The binder covers a surface running from the target's β-strands and a neighbouring loop and helix to the exposed leucines and isoleucine of its C-terminal helix. The target is ribosome-binding factor A from the Patescibacteria group, and the 85-residue minibinder meets it with two helices and their connecting loop.

Target: MIEDNKKREKTITLLKEIAGNFIRFEVDPKYMVTVHNVNVSDSGRKVKYGISVFPKDKEKETLTLLSKKRGEMKKYMKEKTRLGILPHITFEADKSWELEMRIDELLK

Starting binder: MSEEERRLRKMKRDLKRLYRRYIRSLERRYRRLIRRVRRSRKVSRELARELLRALESQLRRYRRDIRSEFENQLRDIRRALRRAS

Structure prediction before any mutation:
Amino acid sequence: MIEDNKKREKTITLLKEIAGNFIRFEVDPKYMVTVHNVNVSDSGRKVKYGISVFPKDKEKETLTLLSKKRGEMKKYMKEKTRLGILPHITFEADKSWELEMRIDELLK
Amino acid sequence: MSEEERRLRKMKRDLKRLYRRYIRSLERRYRRLIRRVRRSRKVSRELARELLRALESQLRRYRRDIRSEFENQLRDIRRALRRAS
């Protein structure tokens, strides 16, 4: 139980580092892209990265770019890890906006 | 100083500027949200405290993550500067 959680946390840390390195190679250094969380499905076959982009107006463009580069990301992951089965990868805007929307709704 | 060294020093300055802008923008956004919750009379005091705790926790997480990314990029530039010198 504790060892399984430790292994999962180590895997999440590795996946976060890999995504960070990949993004730094692929995205214009005039933007800052930050990985805030990594969600791994119970099976380990789906990995969802929550990112932020500054300036904010470059966020949609960056997500589109990263979405087009998912195949290259999987190749990078294969080169840098010993993962037997490479997961399906998605990039999305971090869900910080959900708290803001909740506040907007509650304070109407 | 070499052209590569000059380029790397410019990259370092630009990175620091970008980091400061990002943190300032983030803090401004969260300060505005915190003010809205504190000024509102539309929610209970207990719910307001919950929302404020969530905002502060999220701000702390984001500041930490952004700082970590900045430090990673800064380290790479400093390593490259040592090689160029």

Structures and outcomes alike are computed predictions, with nothing measured in a lab. Each trial mutates the reference, meaning the best design so far, and is compared with it. Residues are the binder's unless identified as the target's.

## Trial 1

Q: Y22 lies against target M32 and F54 and hydrogen-bonds to target S52. Y62 touches target H36 and hydrogen-bonds to target D94 and S96. Should Y22F/Y62V be considered a gain-of-binding variant?

A: No, predicted binding falls sharply. F22 keeps the packing and V62 reaches only target H36. The lost hydrogen bonds may explain the drop, though either mutation could be responsible.

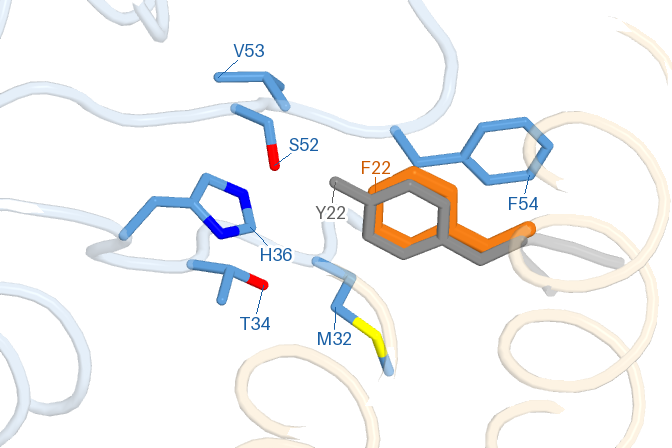
Y22F near target M32, S52 and F54, with the old side chain gray, the new orange and target residues blue. In every panel, a dashed line is a polar contact in that particular model; the text counts only contacts that most of the models share.

## Trial 2

Q: L18 nestles against target Y31, M32 and F54, while D76 grazes target R24. Does binding get worse or better with L18H/D76T?

A: Worse, the prediction says. H18 touches target K30 instead, and T76 has no stable contact. Polar histidine probably suits leucine's hydrophobic patch poorly.

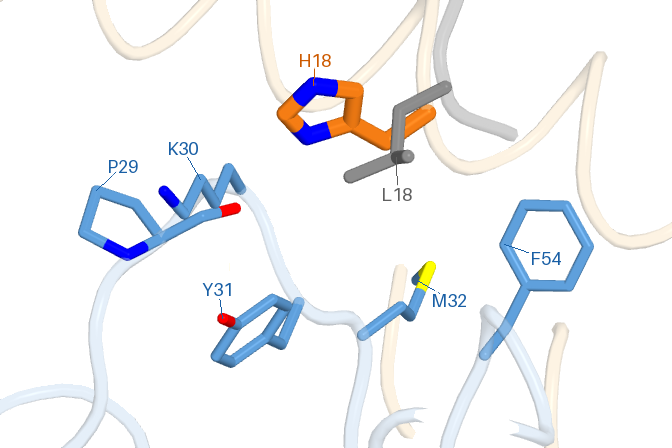
L18H beside target K30, Y31, M32 and F54.

## Trial 3

Q: E50 forms a salt bridge with target R102. D65 forms one with target K16 and hydrogen-bonds to target H36. Is binding lower or higher after E50K/D65M?

A: Much lower, as modelled. Both bridges and the hydrogen bond vanish, leaving M65 resting on target H36. One or both acids seem important for matching the target's positive charges.

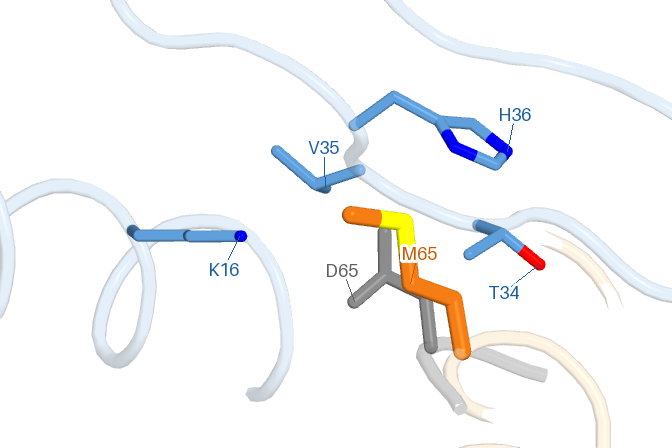
D65M beside target K16 and H36.

## Trial 4

Q: L33 touches target E100, and L55 meets target L99 and I103. Would L33T/L55H compromise the binder's hold?

A: Unlikely; the predicted hold is about the same. T33 now meets target I103 and H55 meets target E100, perhaps offsetting packing lost at V37, L47 and A54.

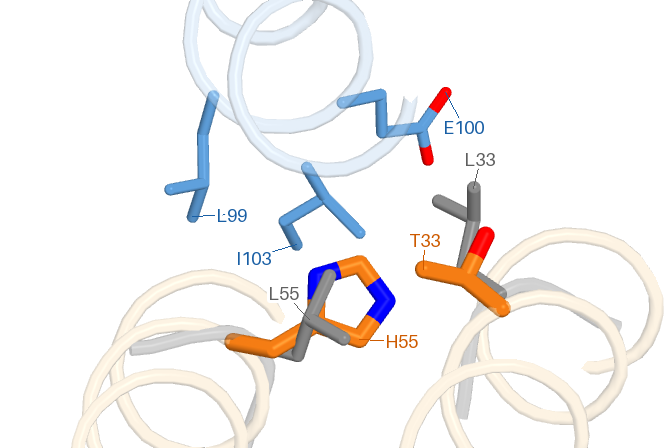
L33T/L55H with target L99, E100 and I103.

## Trial 5

Q: R29 makes a salt bridge to target E100, and A54 touches target L99. In your opinion, does R29Q/A54M push affinity up or down?

A: Neither direction, the prediction suggests. Q29 hydrogen-bonds to target E100, apparently an adequate substitute, and M54 still meets target L99.

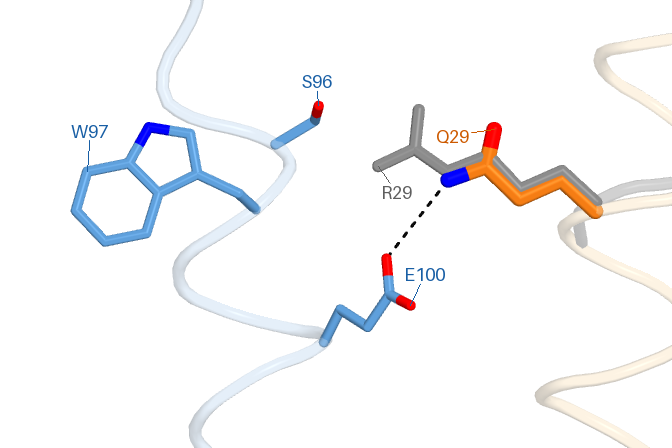
R29Q near target S96, W97 and E100.

## Trial 6

Q: V37 rests on target I103, and R61 pairs with target D94. True or false: V37Y/R61Y would boost affinity?

A: False; predicted affinity drops. Y37 adds target L107, and Y61 trades the salt bridge for contact with target H36. K42, V43 and A54 lose packing, possibly because the bulky rings shift the fit.

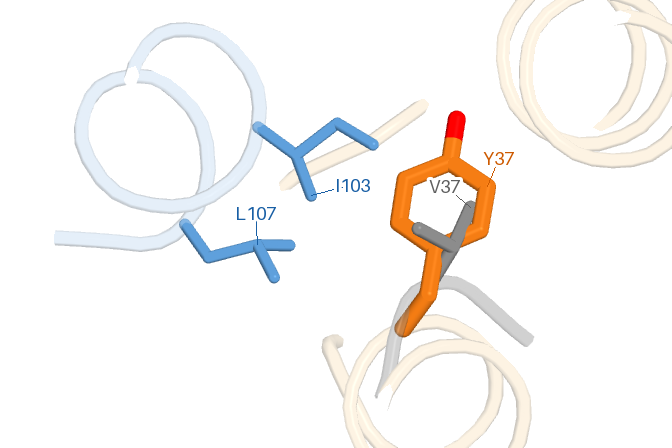
V37Y with target I103 and L107.

## Trial 7

Q: A54 sits against target L99, and D76 brushes target R24. Does A54S/D76L count as a gain of binding?

A: No, it is predicted to be neutral. Both replacements keep those contacts, suggesting tolerant positions, and I66 newly touches target T34.

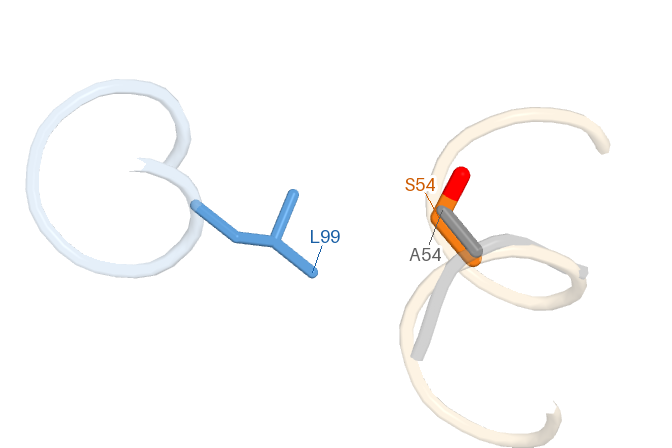
A54S beside target L99.

## Trial 8

Q: A54 contacts target L99, and E69 forms a salt bridge with target R24. Can you tell me whether A54G/E69S makes binding worse or better?

A: Most likely neither, as computed. G54 hardly reaches target L99. S69 hydrogen-bonds to the target's V33 backbone and touches its T34, which may compensate for the bridge.

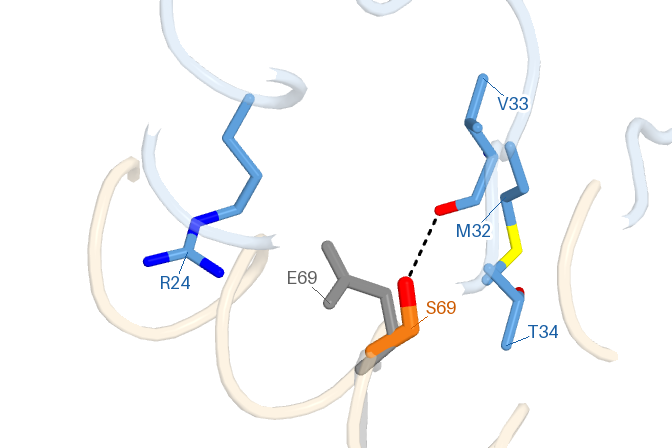
E69S with target R24, V33 and T34.

## Trial 9

Q: V43, in the loop, touches target L106 and L107. Q73, on the second helix, leans on target R24. Is binding lower or higher after V43I/Q73M?

A: Higher, by prediction, and this becomes the reference. I43 keeps only target L107, whose backbone gains a hydrogen bond from K42. M73 adds target P29, and E69 reaches target M32. Methionine's flexible, nonpolar chain plausibly suits the proline, though neither mutation is tested alone.

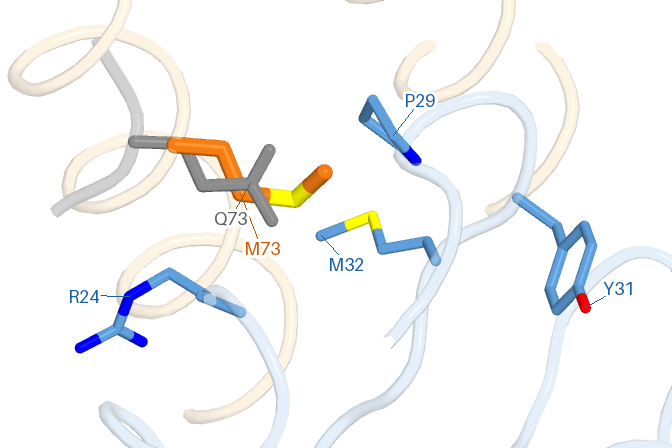
Q73M near target R24 and P29.

## Trial 10

Q: In this reference, L55 contacts target L99 and I103, and D76 has a salt bridge to target R24. Would L55I/D76L weaken the hold?

A: Unlikely; the modelled hold stays level. I55 keeps target I103, and L76 lies against target R24. Q58 takes up target L99, perhaps covering for leucine.

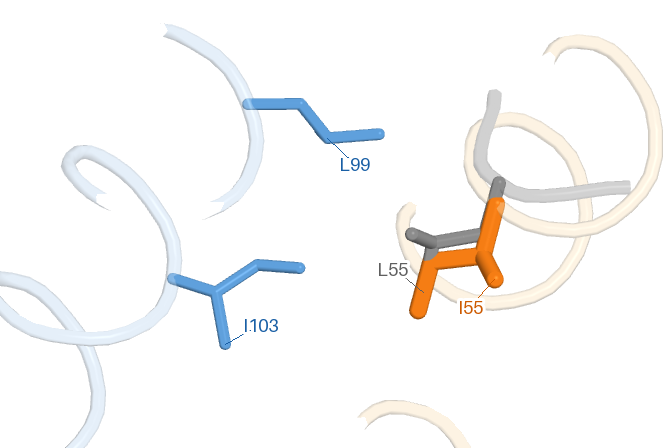
L55I with target L99 and I103.

## Trial 11

Q: Y22 hydrogen-bonds to target S52 while resting on target M32 and F54, and V37 meets target I103. Would you say Y22I/V37F pushes affinity up or down?

A: Down, steeply, in the prediction. F37 adds target L107, but I22 retains only the packing, and R21, L47 and L51 lose contacts. The missing hydroxyl and the added bulk at 37 could both contribute.

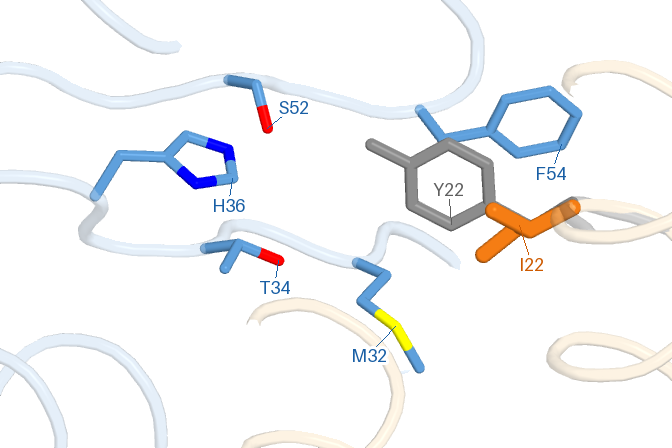
Y22I near target M32, S52 and F54.

## Trial 12

Q: L18 covers target Y31, M32 and F54, and N72 touches target R24. True or false: L18D/N72E would raise affinity?

A: False; computed affinity goes down. E72 stays on target R24, but D18 only skims the hydrophobic patch, probably because burying a charge there is costly.

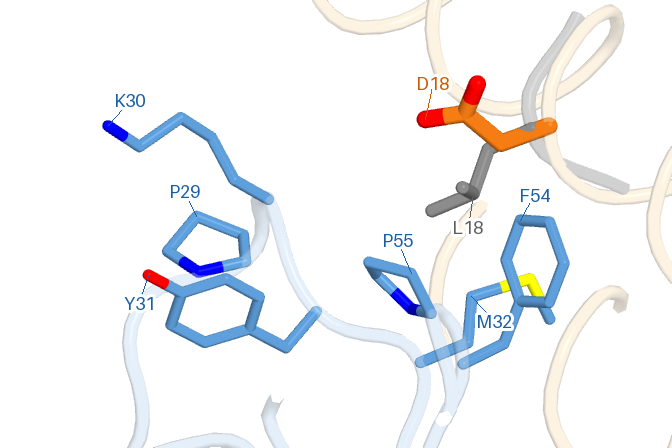
L18D beside target Y31, M32 and F54.

## Trial 13

Q: E69 has a salt bridge to target R24 and touches target M32 and T34. N72 also meets that arginine. Is E69W/N72Q a gain-of-binding variant?

A: No, a large loss is predicted. W69 keeps only target M32, and Q72 scarcely reaches the arginine. L18 and R21 leave target F54, suggesting that tryptophan's bulk may displace the first helix too.

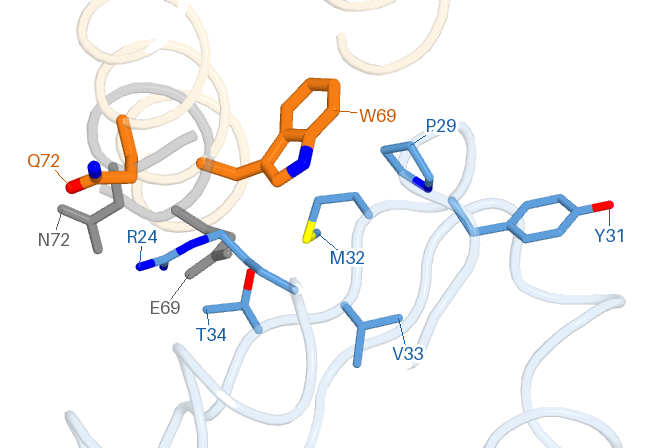
E69W/N72Q with target R24, M32 and T34.

## Trial 14

Q: R21 and Y22 both lie on target F54, and Y22 also engages target M32 and S52. Is binding worse or better with R21E/Y22L?

A: Worse, as modelled. Both replacements keep their packing, but the hydrogen bond to target S52 disappears and S25 leaves target F54. Every Y22 replacement loses that bond, making it a plausible cause, though never an isolated one.

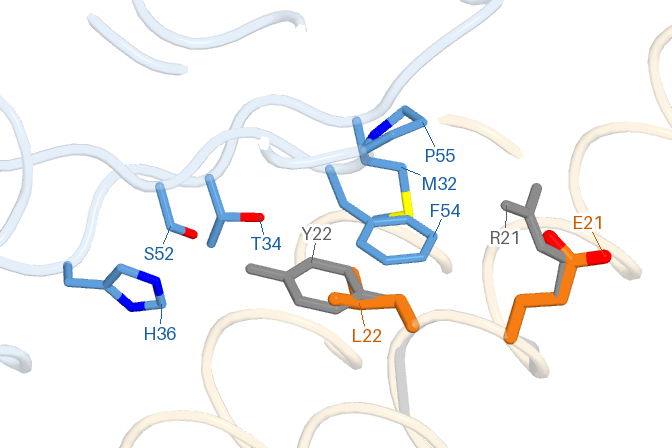
R21E/Y22L near target M32, S52 and F54.

## Trial 15

Q: R61 has no stable contact in this reference, while E69 engages target R24, M32 and T34. Is binding lower or higher after R61K/E69N?

A: Higher, as computed, so this is the new reference. N69 hydrogen-bonds to target T34 and the target's V33 backbone. K61 bonds to the target's H36 backbone, despite the like charge of target K16 nearby, and Y19 gains target M32. Together, these bonds along the strand may outweigh E69's lost salt bridge.

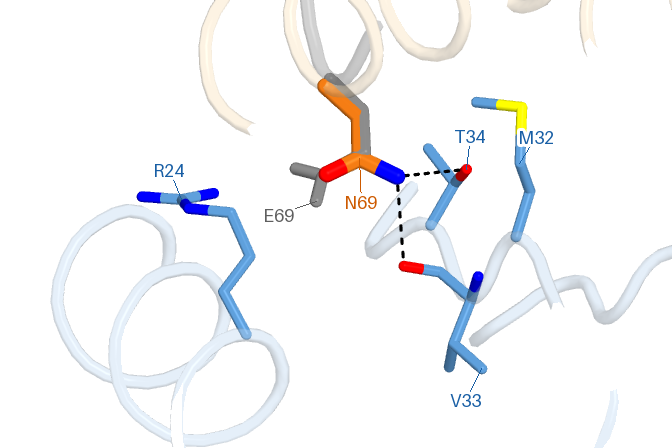
E69N with target R24, V33 and T34.

## Trial 16

Q: S40, in the loop, touches target L107, and A54 now just grazes target L99. Would S40T/A54Q compromise the hold?

A: Unlikely; it is expected to stay the same. T40 keeps target L107 and Q54 only brushes target L99 and R102, so neither seems to add much.

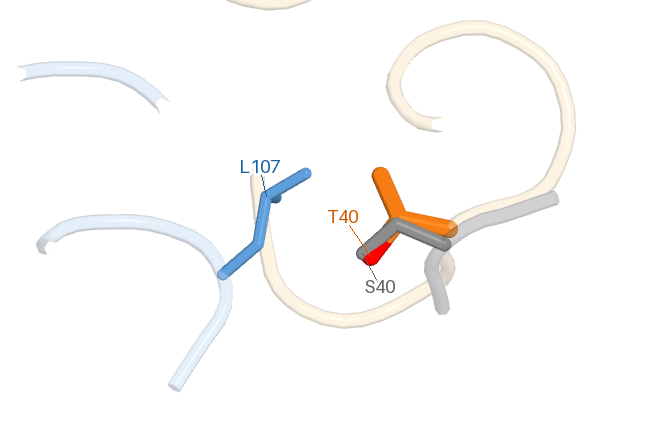
S40T beside target L107.

## Trial 17

Q: S25 meets target F54, and Q58 meets target S96. In your view, does S25I/Q58T move affinity up or down?

A: Neither, going by the prediction. I25 stays on target F54, and T58 gives up target S96 for a faint touch on target L99. The glutamine's contact appears dispensable here.

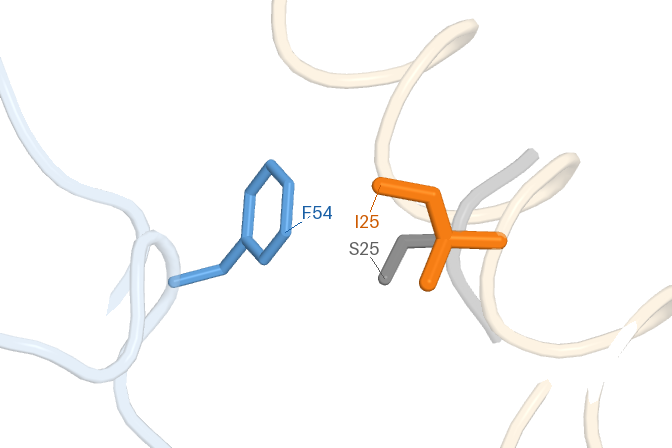
S25I beside target F54.

## Trial 18

Q: K61 hydrogen-bonds to the target's H36 backbone, and N69 to its V33 backbone and T34. True or false: K61H/N69D would boost affinity?

A: False; modelled affinity declines. H61 keeps its backbone bond. D69 retains target T34 and forms a salt bridge with target R24, but loses the bond to target V33, perhaps because aspartate lacks asparagine's hydrogen-bond donor.

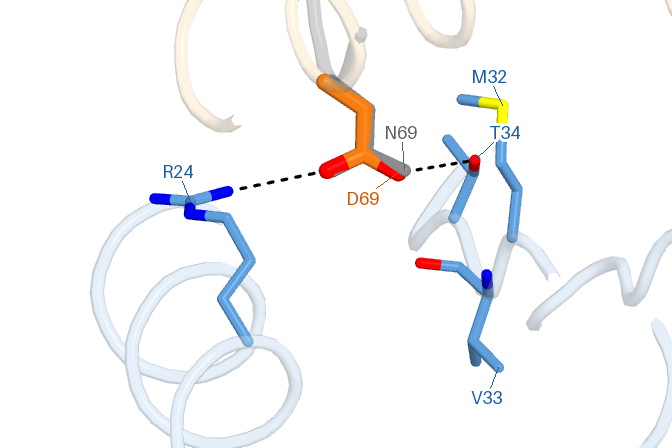
N69D with target R24, V33 and T34.

## Trial 19

Q: L18 sits among target Y31, M32, F54 and P55, and L33 touches target E100. Should L18F/L33N be considered a gain of binding?

A: No, it is predicted to lose binding. N33 keeps target E100, but F18 meets only target K30 and P55. Phenylalanine is also hydrophobic, so shape probably matters here too.

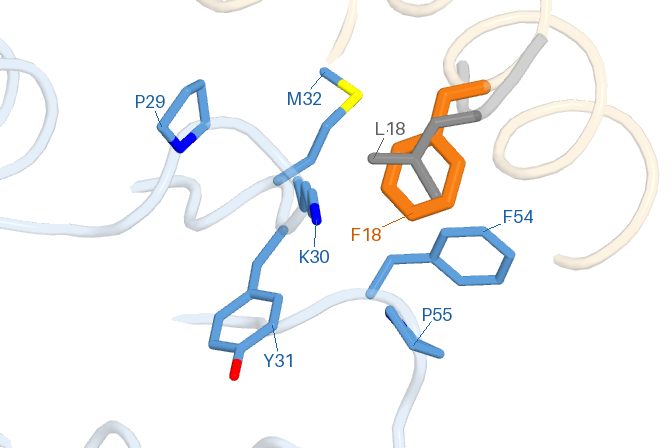
L18F near target K30, M32, F54 and P55.

## The final design

The best design comes from trial 15 and carries V43I/R61K/E69N/Q73M. Its interface is confidently modelled, and its predicted binding is far better than the starting binder's.

Final binder: MSEEERRLRKMKRDLKRLYRRYIRSLERRYRRLIRRVRRSRKISRELARELLRALESQLRKYRRDIRSNFENMLRDIRRALRRAS

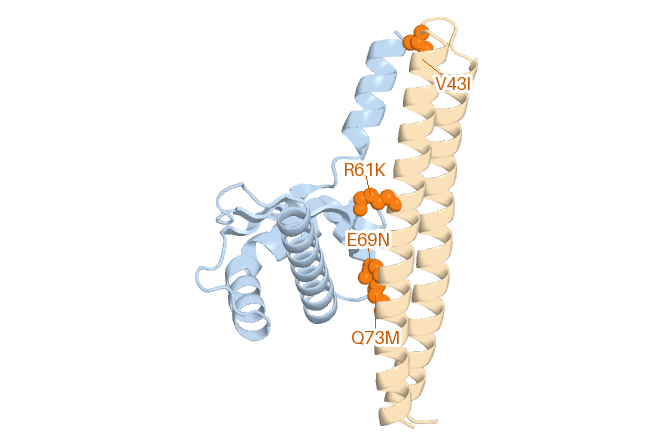
The final complex, with the target pale blue, the binder pale orange and the side chains from V43I/R61K/E69N/Q73M as orange spheres.

## What the target wants

Since mutations come in pairs, preferences at single positions are inferences. On the hydrophobic patch around target M32 and F54, the predictions favor leucine at binder position 18 and tyrosine at 22, whose hydroxyl can reach target S52. Along the target's V33–H36 strand and beside it, they favor side chains able to hydrogen-bond: K61 together with N69, plus Y62 and acidic D65, which pairs with target K16.

They also favor nonpolar I43 and M73 together, against target L107 and P29 respectively. Positions 29, 33, 40, 54, 55 and 58, facing the target's C-terminal helix, tolerate some change.

The predictions argue against replacing L18 or Y22, shrinking Y62, removing the acids at 50 and 65 together, placing aromatic rings at 37 or 61, and putting tryptophan or aspartate at 69.